# A nanobody against bacterial tyrosyl-tRNA synthetase

Target sequence, from a bacterial tyrosyl-tRNA synthetase and possibly just one domain of it: MRKTIPFLFLLLLSLSAMAQKHCISGYVMDAAIEASNILFGKSTKEGLEKLDEATFLDIFDGVPQEHITRTDLEAGIPIVDFMAVNTQIFPSKGEARKMTQANGVSVNKEKVTLDKMMTPEDLIDGKYILMQKGKKNYYLVVVE

Starting binder, a 112-residue nanobody: EVQLVESGGGLVQAGGSLRLSCVASGIDYSLEYMAWYRQPPGNERDWVATIRGDKTNYADSVKGRFTVSRDNAKNTLYLQMNSLEPEDTATYYCWDVLRQIWGQGTLVTVSS

Predicted complex (target, then binder):
């Protein structure tokens, strides 16, 4: 019956620790599976948004961080400028543009195109944006 | 049918000014989330400025020289361009972010 629950807040690696598995609480089970899916590429944006902040930070401990101000984000920044000017995720706009055109850039686990404008609607917990270039290169953007 | 039409481009000397207009047509049209882009000859289209509600933002290369604004009564988006440099030479496009509609562009040429 709970197999139809949206994919949220899970840690699946079943580190056997299974650890935060609670037979009764779907949210704790969902968090364990969602964390595993994020690490292994099976998550959704909705899953990221439903993680509690402590779990989110634990999953991305050790991921490179970039920092921007909330003011820079409020009117919107195109994806290329966000990645190559406001942050150092790419060393140049040209490289950011090429990777985005090749479907190699994700924001909060969703592929984006060159038309993407980064706005406060992209914030997780009002503070974070998860950037990904290629399959495994994650960057946590902290918005302050 | 919604259309965006830019105007006001032309030839101007370095140091000069131009004001571009982008007129939106259509019933119930809103200019709440709009942007200006430019495409220099032989190059990719680059972001210039965004206006979203009362908030604006600008590419570093134009900060302090360009100002985006709108007049809702006229359904017109403006780009005031001051202290123009030869590197500002481009076709300028307005972009409706929500509707994902480009204008046809207006050419600005800045001579040295």
């Amino acid at each position: 019956m709970r197999k139809t629950i949206p994919f949220l807040f899970l840690l699946l690696l079943s580190l056997s620790a299974m650890a935060q598995k609670h037979c009764i609480s779907g949210y704790v089970m969902d968090a364990a599976i969602e964390a595993s899916n994020i690490l292994f590429g099976k998550s959704t944006k909705e899953g990221l948004e439903k993680l509690d902040e402590a779990t989110f930070l634990d999953i991305f401990d050790g991921v490179p961080q970039e920092h921007i101000t909330r003011t820079d984000l409020e009117a919107g920044i195109p994806i290329v400028d966000f990645m190559a000017v406001n942050t150092q995720i790419f060393p140049s706009k040209g490289e950011a543009r090429k990777m985005t055109q090749a479907n190699g850039v994700s924001v909060n686990k969703e592929k984006v195109t060159l038309d993407k404008m980064m706005t406060p609607e992209d914030l997780i917990d009002g503070k974070y944006i998860l950037m990904q270039k290629g399959k495994k290169n994650y960057y946590l953007v902290v918005v302050e | 049918e919604v259309q965006l039409v830019e105007s006001g481009g032309g030839l101007v000397q370095a140091g000069g000014s131009l004001r571009l207009s982008c007129v939106a047509s259509g019933i119930d049209y809103s200019l709440e989330y709009m942007a200006w882009y430019r495409q220099p000859p032989g190059n990719e289209r680059d972001w210039v400025a965004t206006i979203r509600g009362d908030k604006t933002n600008y590419a570093d290369s134009v900060k302090g020289r360009f100002t985006v604004s709108r007049d809702n009564a006229k359904n017109t988006l403006y780009l005031q361009m001051n202290s123009l440099e030869p590197e500002d030479t481009a076709t300028y496009y307005c972009w409706d972010v929500l509707r994902q509609i480009w204008g046809q562009g207006t050419l600005v040429t800045v001579s040295s």

The site on the target combined helical residues (D72, E74, D81, V85, K93, R97, P120 and E121) with loop residues (A75 to P78, D115, M117 and T119). Numbering runs sequentially along each chain, without an antibody scheme. All structures and effects on binding described here were inferred by computation, and none was measured.

In the starting design, the binder's CDR2 lay along the target's D72–A75 stretch through R52, K55 and N57, while its T50 and the CDR3 residue V97 rested on target M117. From the framework, W47 packed against target P78 and D81, and E44 and D46 met target R97. Each variant was made from, and compared with, the best design up to that point, called the parent.

## CDR2 and the surface around target A75

R52→S sent computed binding sharply down. The binder's arginine had formed a salt bridge with target E121, hydrogen-bonded to the backbone of E74, and packed on A75 and T119. Serine has neither the reach nor the charge for that job, which may be why the variant could not be placed reliably on the target.

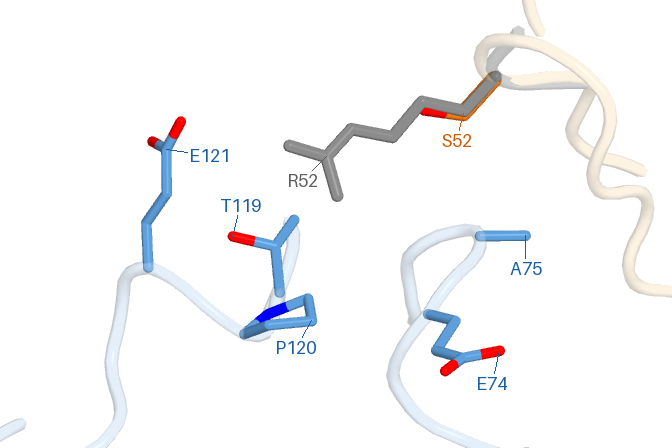
R52→S laid onto the parent's pose near target E74, A75, T119 and E121, with the old side chain in gray, the new one in orange and target residues in blue. Dashes in these pictures mark polar contacts in a single prediction; some don't hold up in repeat predictions, and the text doesn't count them.

With N57→K, computed binding also fell a long way. The binder's asparagine had made a hydrogen bond to the backbone of target D72, and the lysine variant found no convincing pose. A positive charge might seem welcome near an aspartate, but the partner here was the main chain, so the length and geometry of the side chain probably mattered more.

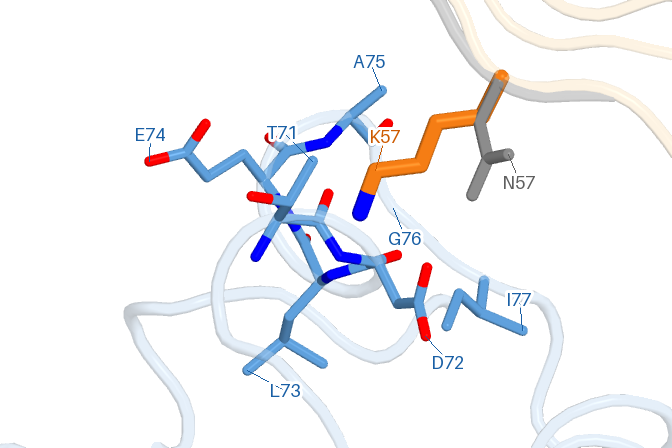
N57→K superimposed on the parent's pose, beside target T71 to I77.

T50→G brought a large drop in computed binding. The binder's threonine had packed on target M117, and without it the docking became uncertain. Glycine removes the side chain altogether and loosens the backbone, and either change could have unsettled this part of the interface.

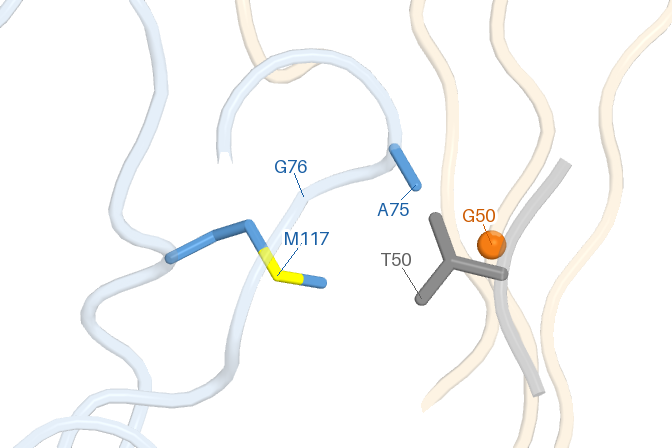
T50→G with target A75, G76 and M117.

Computed binding went steeply down for T50→Y as well. No dependable pose replaced the one in which threonine touched target M117. Tyrosine keeps a hydroxyl but carries it at the end of a large ring, for which there was probably no room.

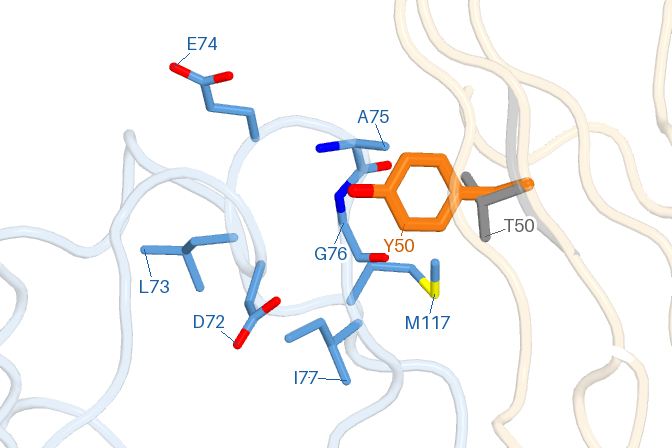
T50→Y laid onto the parent's pose, with target D72 to I77 and M117.

R52→L lowered computed binding greatly, and the binder's position was again unresolved. Leucine could in principle mimic the arginine's aliphatic packing on target A75 and T119, but it cannot pair with E121 or donate a side-chain hydrogen bond to the E74 backbone. Together with the serine result, this suggested that the charged tip was important.

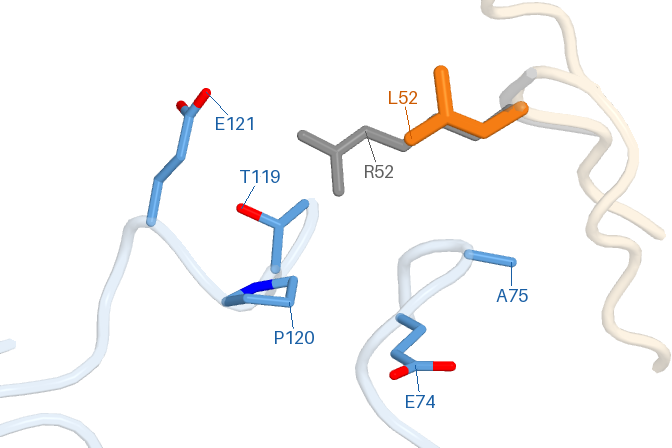
R52→L placed on the parent's pose near target E74, A75, T119, P120 and E121.

For N57→F, computed binding was far below the parent's. Phenylalanine put a bulky nonpolar ring where an amide had bonded to the backbone of target D72. No reliable complex emerged, so the lost bond and the added bulk could not be told apart as causes.

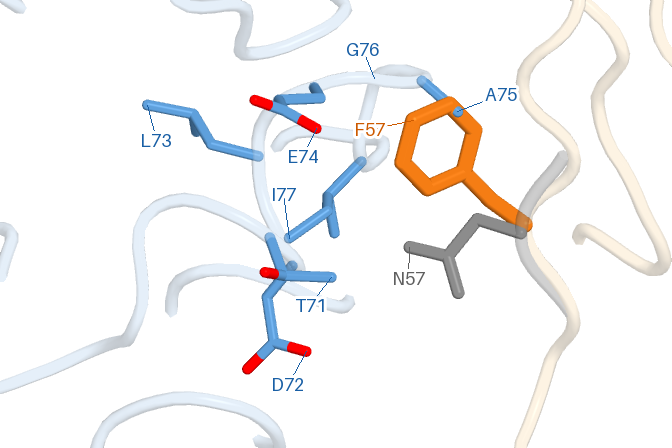
N57→F overlaid on the parent's pose, next to target T71 to I77.

## CDR1, CDR3 and the residues facing target M117

Y33→N took computed binding down by a wide margin. This CDR1 tyrosine had only grazed target A75, G76, M117 and T119, yet the asparagine variant had no trustworthy pose. Such light contacts do not readily explain so large a loss. The ring may have filled space or supported neighbouring binder side chains in a way that a small amide could not.

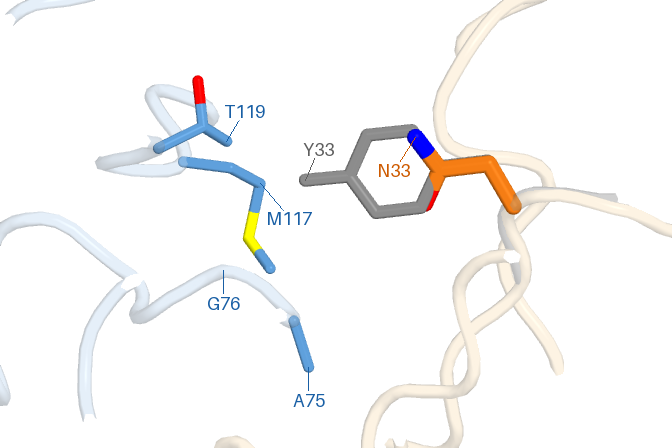
Y33→N laid onto the parent's pose, with target A75, G76, M117 and T119.

T50→L caused another heavy fall in computed binding. The threonine's packing on target M117 gave way to an uncertain placement of the whole binder. Leucine is a natural partner for methionine, so the likelier problems were its greater size and its lack of a hydroxyl.

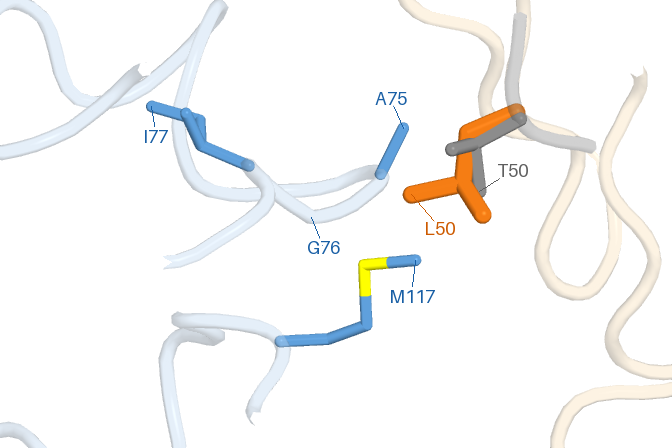
T50→L among target A75, G76, I77 and M117.

In CDR3, V97→M drove computed binding far down. The binder's valine had packed on target M117, whereas the methionine variant did not settle into a credible pose. Both residues are hydrophobic, so the contact seemed to prefer a short, branched side chain to a long, flexible one, although this was the only replacement tested there.

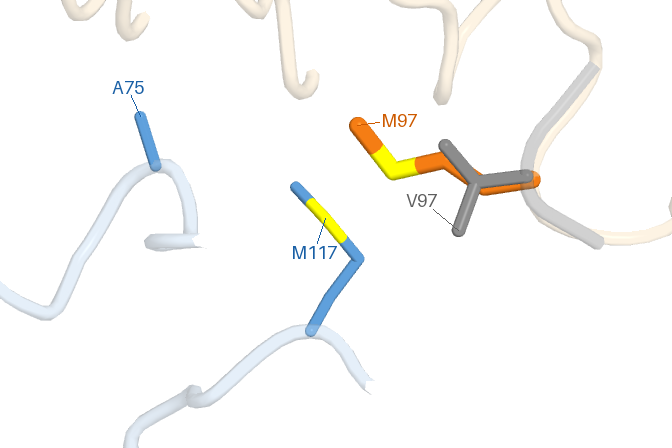
V97→M superimposed on the parent's pose near target A75 and M117.

With T50→S, computed binding went up substantially, and this variant became the parent. Where the binder's threonine had packed on target M117, serine packed on A75. The replacement removed just a methyl group and kept the hydroxyl, which plausibly let the binder sit more comfortably against the target loop. Given the glycine result, the position appeared to want a side chain, but a very small one.

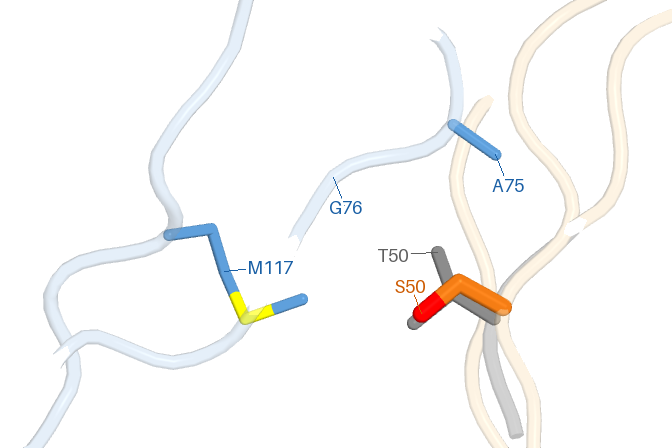
T50→S beside target A75, G76 and M117.

## The target's D72–P78 stretch and nearby D115

N57→S, made on the S50 parent, pushed computed binding sharply down. Serine kept a hydrogen bond to the backbone of target D72, added one to the backbone of A75, and packed on A75 too. However, the pose shifted, and the binder's Y33 and R52 both lost their packing on target T119. The shorter side chain seems to have gained its local contacts at the expense of the wider fit.

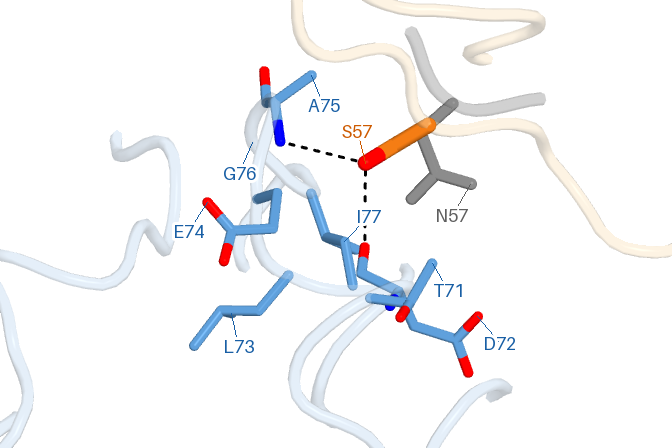
N57→S with target T71 to I77, including D72 and A75.

S50→V cut computed binding severely. The serine's contact with target A75 was replaced by no well-defined pose. Valine has roughly the shape of threonine without the hydroxyl, so the result fitted a position that preferred both little bulk and a polar group.

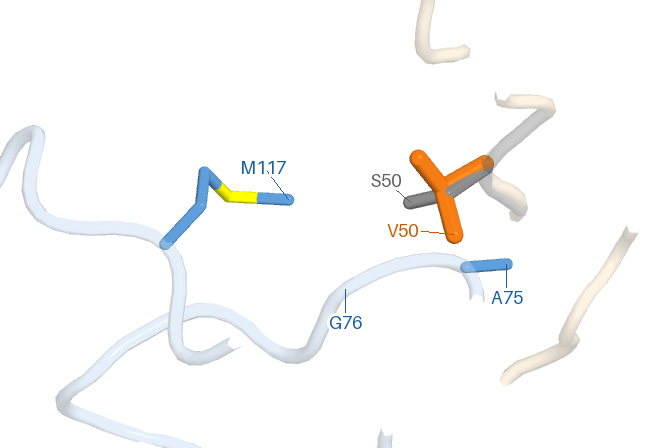
S50→V laid onto the parent's pose, with target A75, G76 and M117.

Q100→A left computed binding essentially unchanged, and the parent was kept. The CDR3 glutamine had packed on target D115, while alanine made no lasting contact with the target. That interaction apparently contributed little: a residue can touch the target without doing much to hold it.

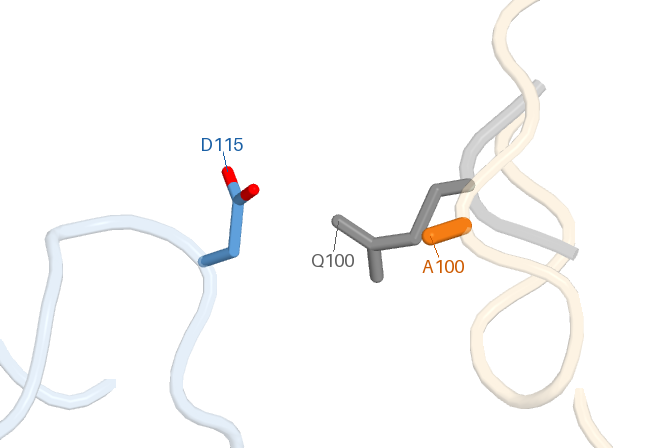
Q100→A near target D115.

Computed binding dropped far below the parent's with N57→V. Valine is close to asparagine in size, but its side chain cannot hydrogen-bond to the backbone of target D72, and the variant could not be docked with any certainty. Keeping the position compact was evidently not enough.

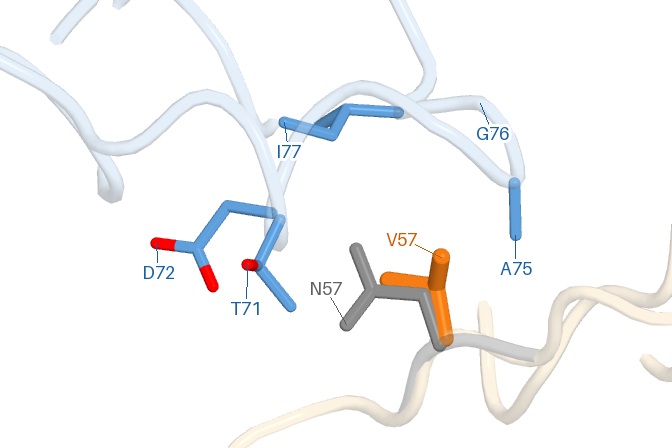
N57→V placed on the parent's pose near target T71, D72, A75, G76 and I77.

S50→M produced a large decline in computed binding. Methionine retained the serine's packing on target A75 and reached P78 and M117 as well, but the binder's Y33 lost its contact with target T119. The longer side chain may have propped the surfaces apart, and it also gave up the hydroxyl. Touching more of the target did not compensate.

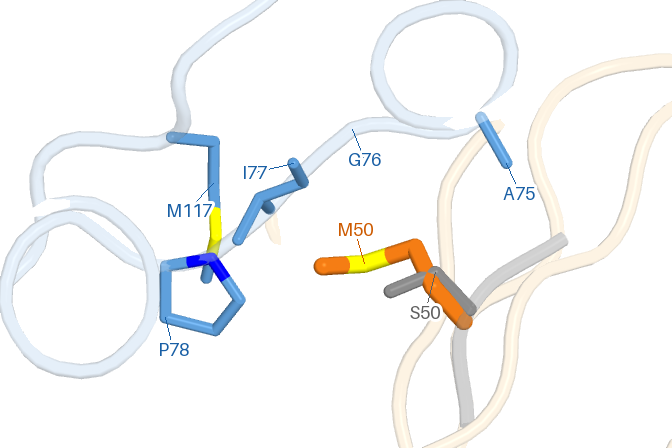
S50→M among target A75 to P78 and M117.

After N57→R, computed binding was again much lower. Arginine has hydrogen-bond donors to spare, but they lie much farther out than the amide that had met the backbone of target D72, and no stable placement was found. As with lysine, the target's nearby acidic residues did not rescue a long, positive side chain.

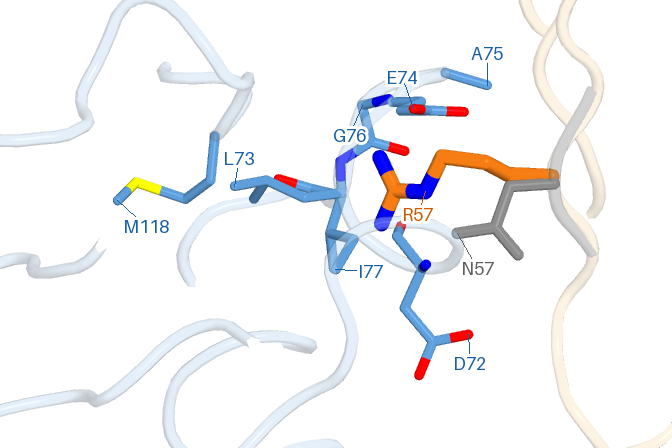
N57→R overlaid on the parent's pose, with target D72 to I77 and M118.

## Binder residues near target T119

Y33→F moved computed binding clearly up, and the variant was carried forward as the parent. In the S50 design, the binder's tyrosine had packed on target M117 and T119. Phenylalanine kept those contacts and added G76, although elsewhere the binder's D46 lost its salt bridge with target R97. Set beside the asparagine result, this suggested that the ring was the useful part, and that dropping the hydroxyl let it lie closer to the glycine.

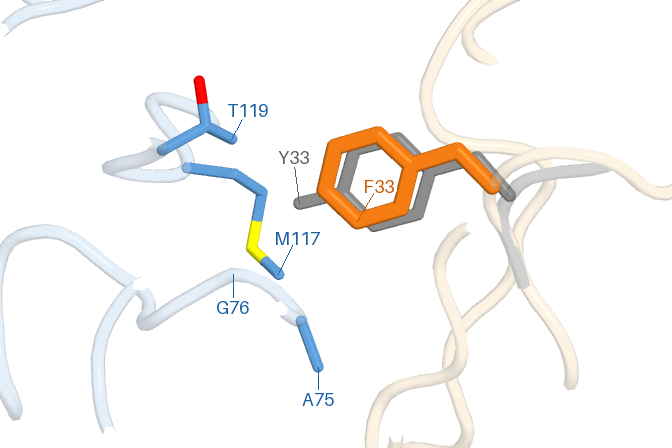
Y33→F with target A75, G76, M117 and T119.

R52→I, made on the parent carrying F33 and S50, sent computed binding steeply down. The arginine's contacts with target E74, A75, T119 and E121 disappeared, and in a shifted pose isoleucine packed on target I59, F60, V63 and Y138. The binder's F33 also came off target G76, and its K55 stopped packing on E74. The new hydrophobic patch was a poor exchange, consistent with arginine having anchored the binder at the original site.

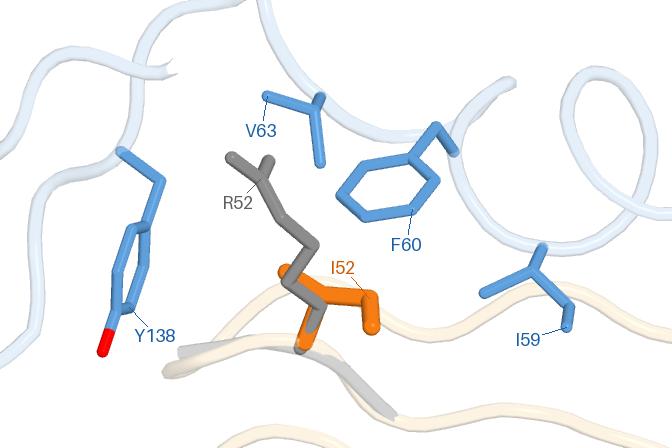
R52→I with the parent binder laid onto the new pose, near target I59, F60, V63 and Y138.

## The whole interface

The best design overall was Y33→F + T50→S. Its computed binding was far above that of the starting nanobody, and its interface was predicted with confidence.

Final sequence: EVQLVESGGGLVQAGGSLRLSCVASGIDYSLEFMAWYRQPPGNERDWVASIRGDKTNYADSVKGRFTVSRDNAKNTLYLQMNSLEPEDTATYYCWDVLRQIWGQGTLVTVSS

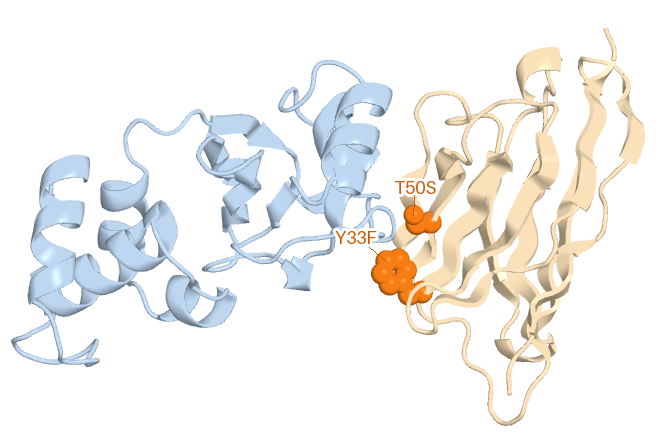
The whole final complex, with the target in pale blue, the binder in pale orange and the side chains that differ from the start as orange spheres.

In this model, the binder's S50 both packed on target A75 and hydrogen-bonded to the backbone of G76, offering a plausible role for its hydroxyl. The binder's W95 packed on target D115, and its D46 formed a salt bridge with target K93 while lying close to the like charge of D81.

For this target, the predictions favored a close fit around the D72–G76 stretch, with polar groups placed to meet its backbone. On the binder, that meant arginine at 52 to span the E74 backbone and E121, asparagine at 57 for the D72 backbone, and a small, hydroxyl-bearing serine at 50. Around target M117, they favored a nonpolar aromatic ring at binder position 33 and a compact valine at 97. The binder's K55, paired with target E74, and W47, against P78 and D81, persisted from the start but were never varied, while Q100 appeared dispensable.

The predictions weighed against glycine or anything larger than serine at 50, short or hydrophobic substitutes for R52, a small polar residue at 33, methionine at 97, and every alternative tried for N57. Extra contacts at one position were best avoided when they came with a shifted pose or a loss of packing on target T119.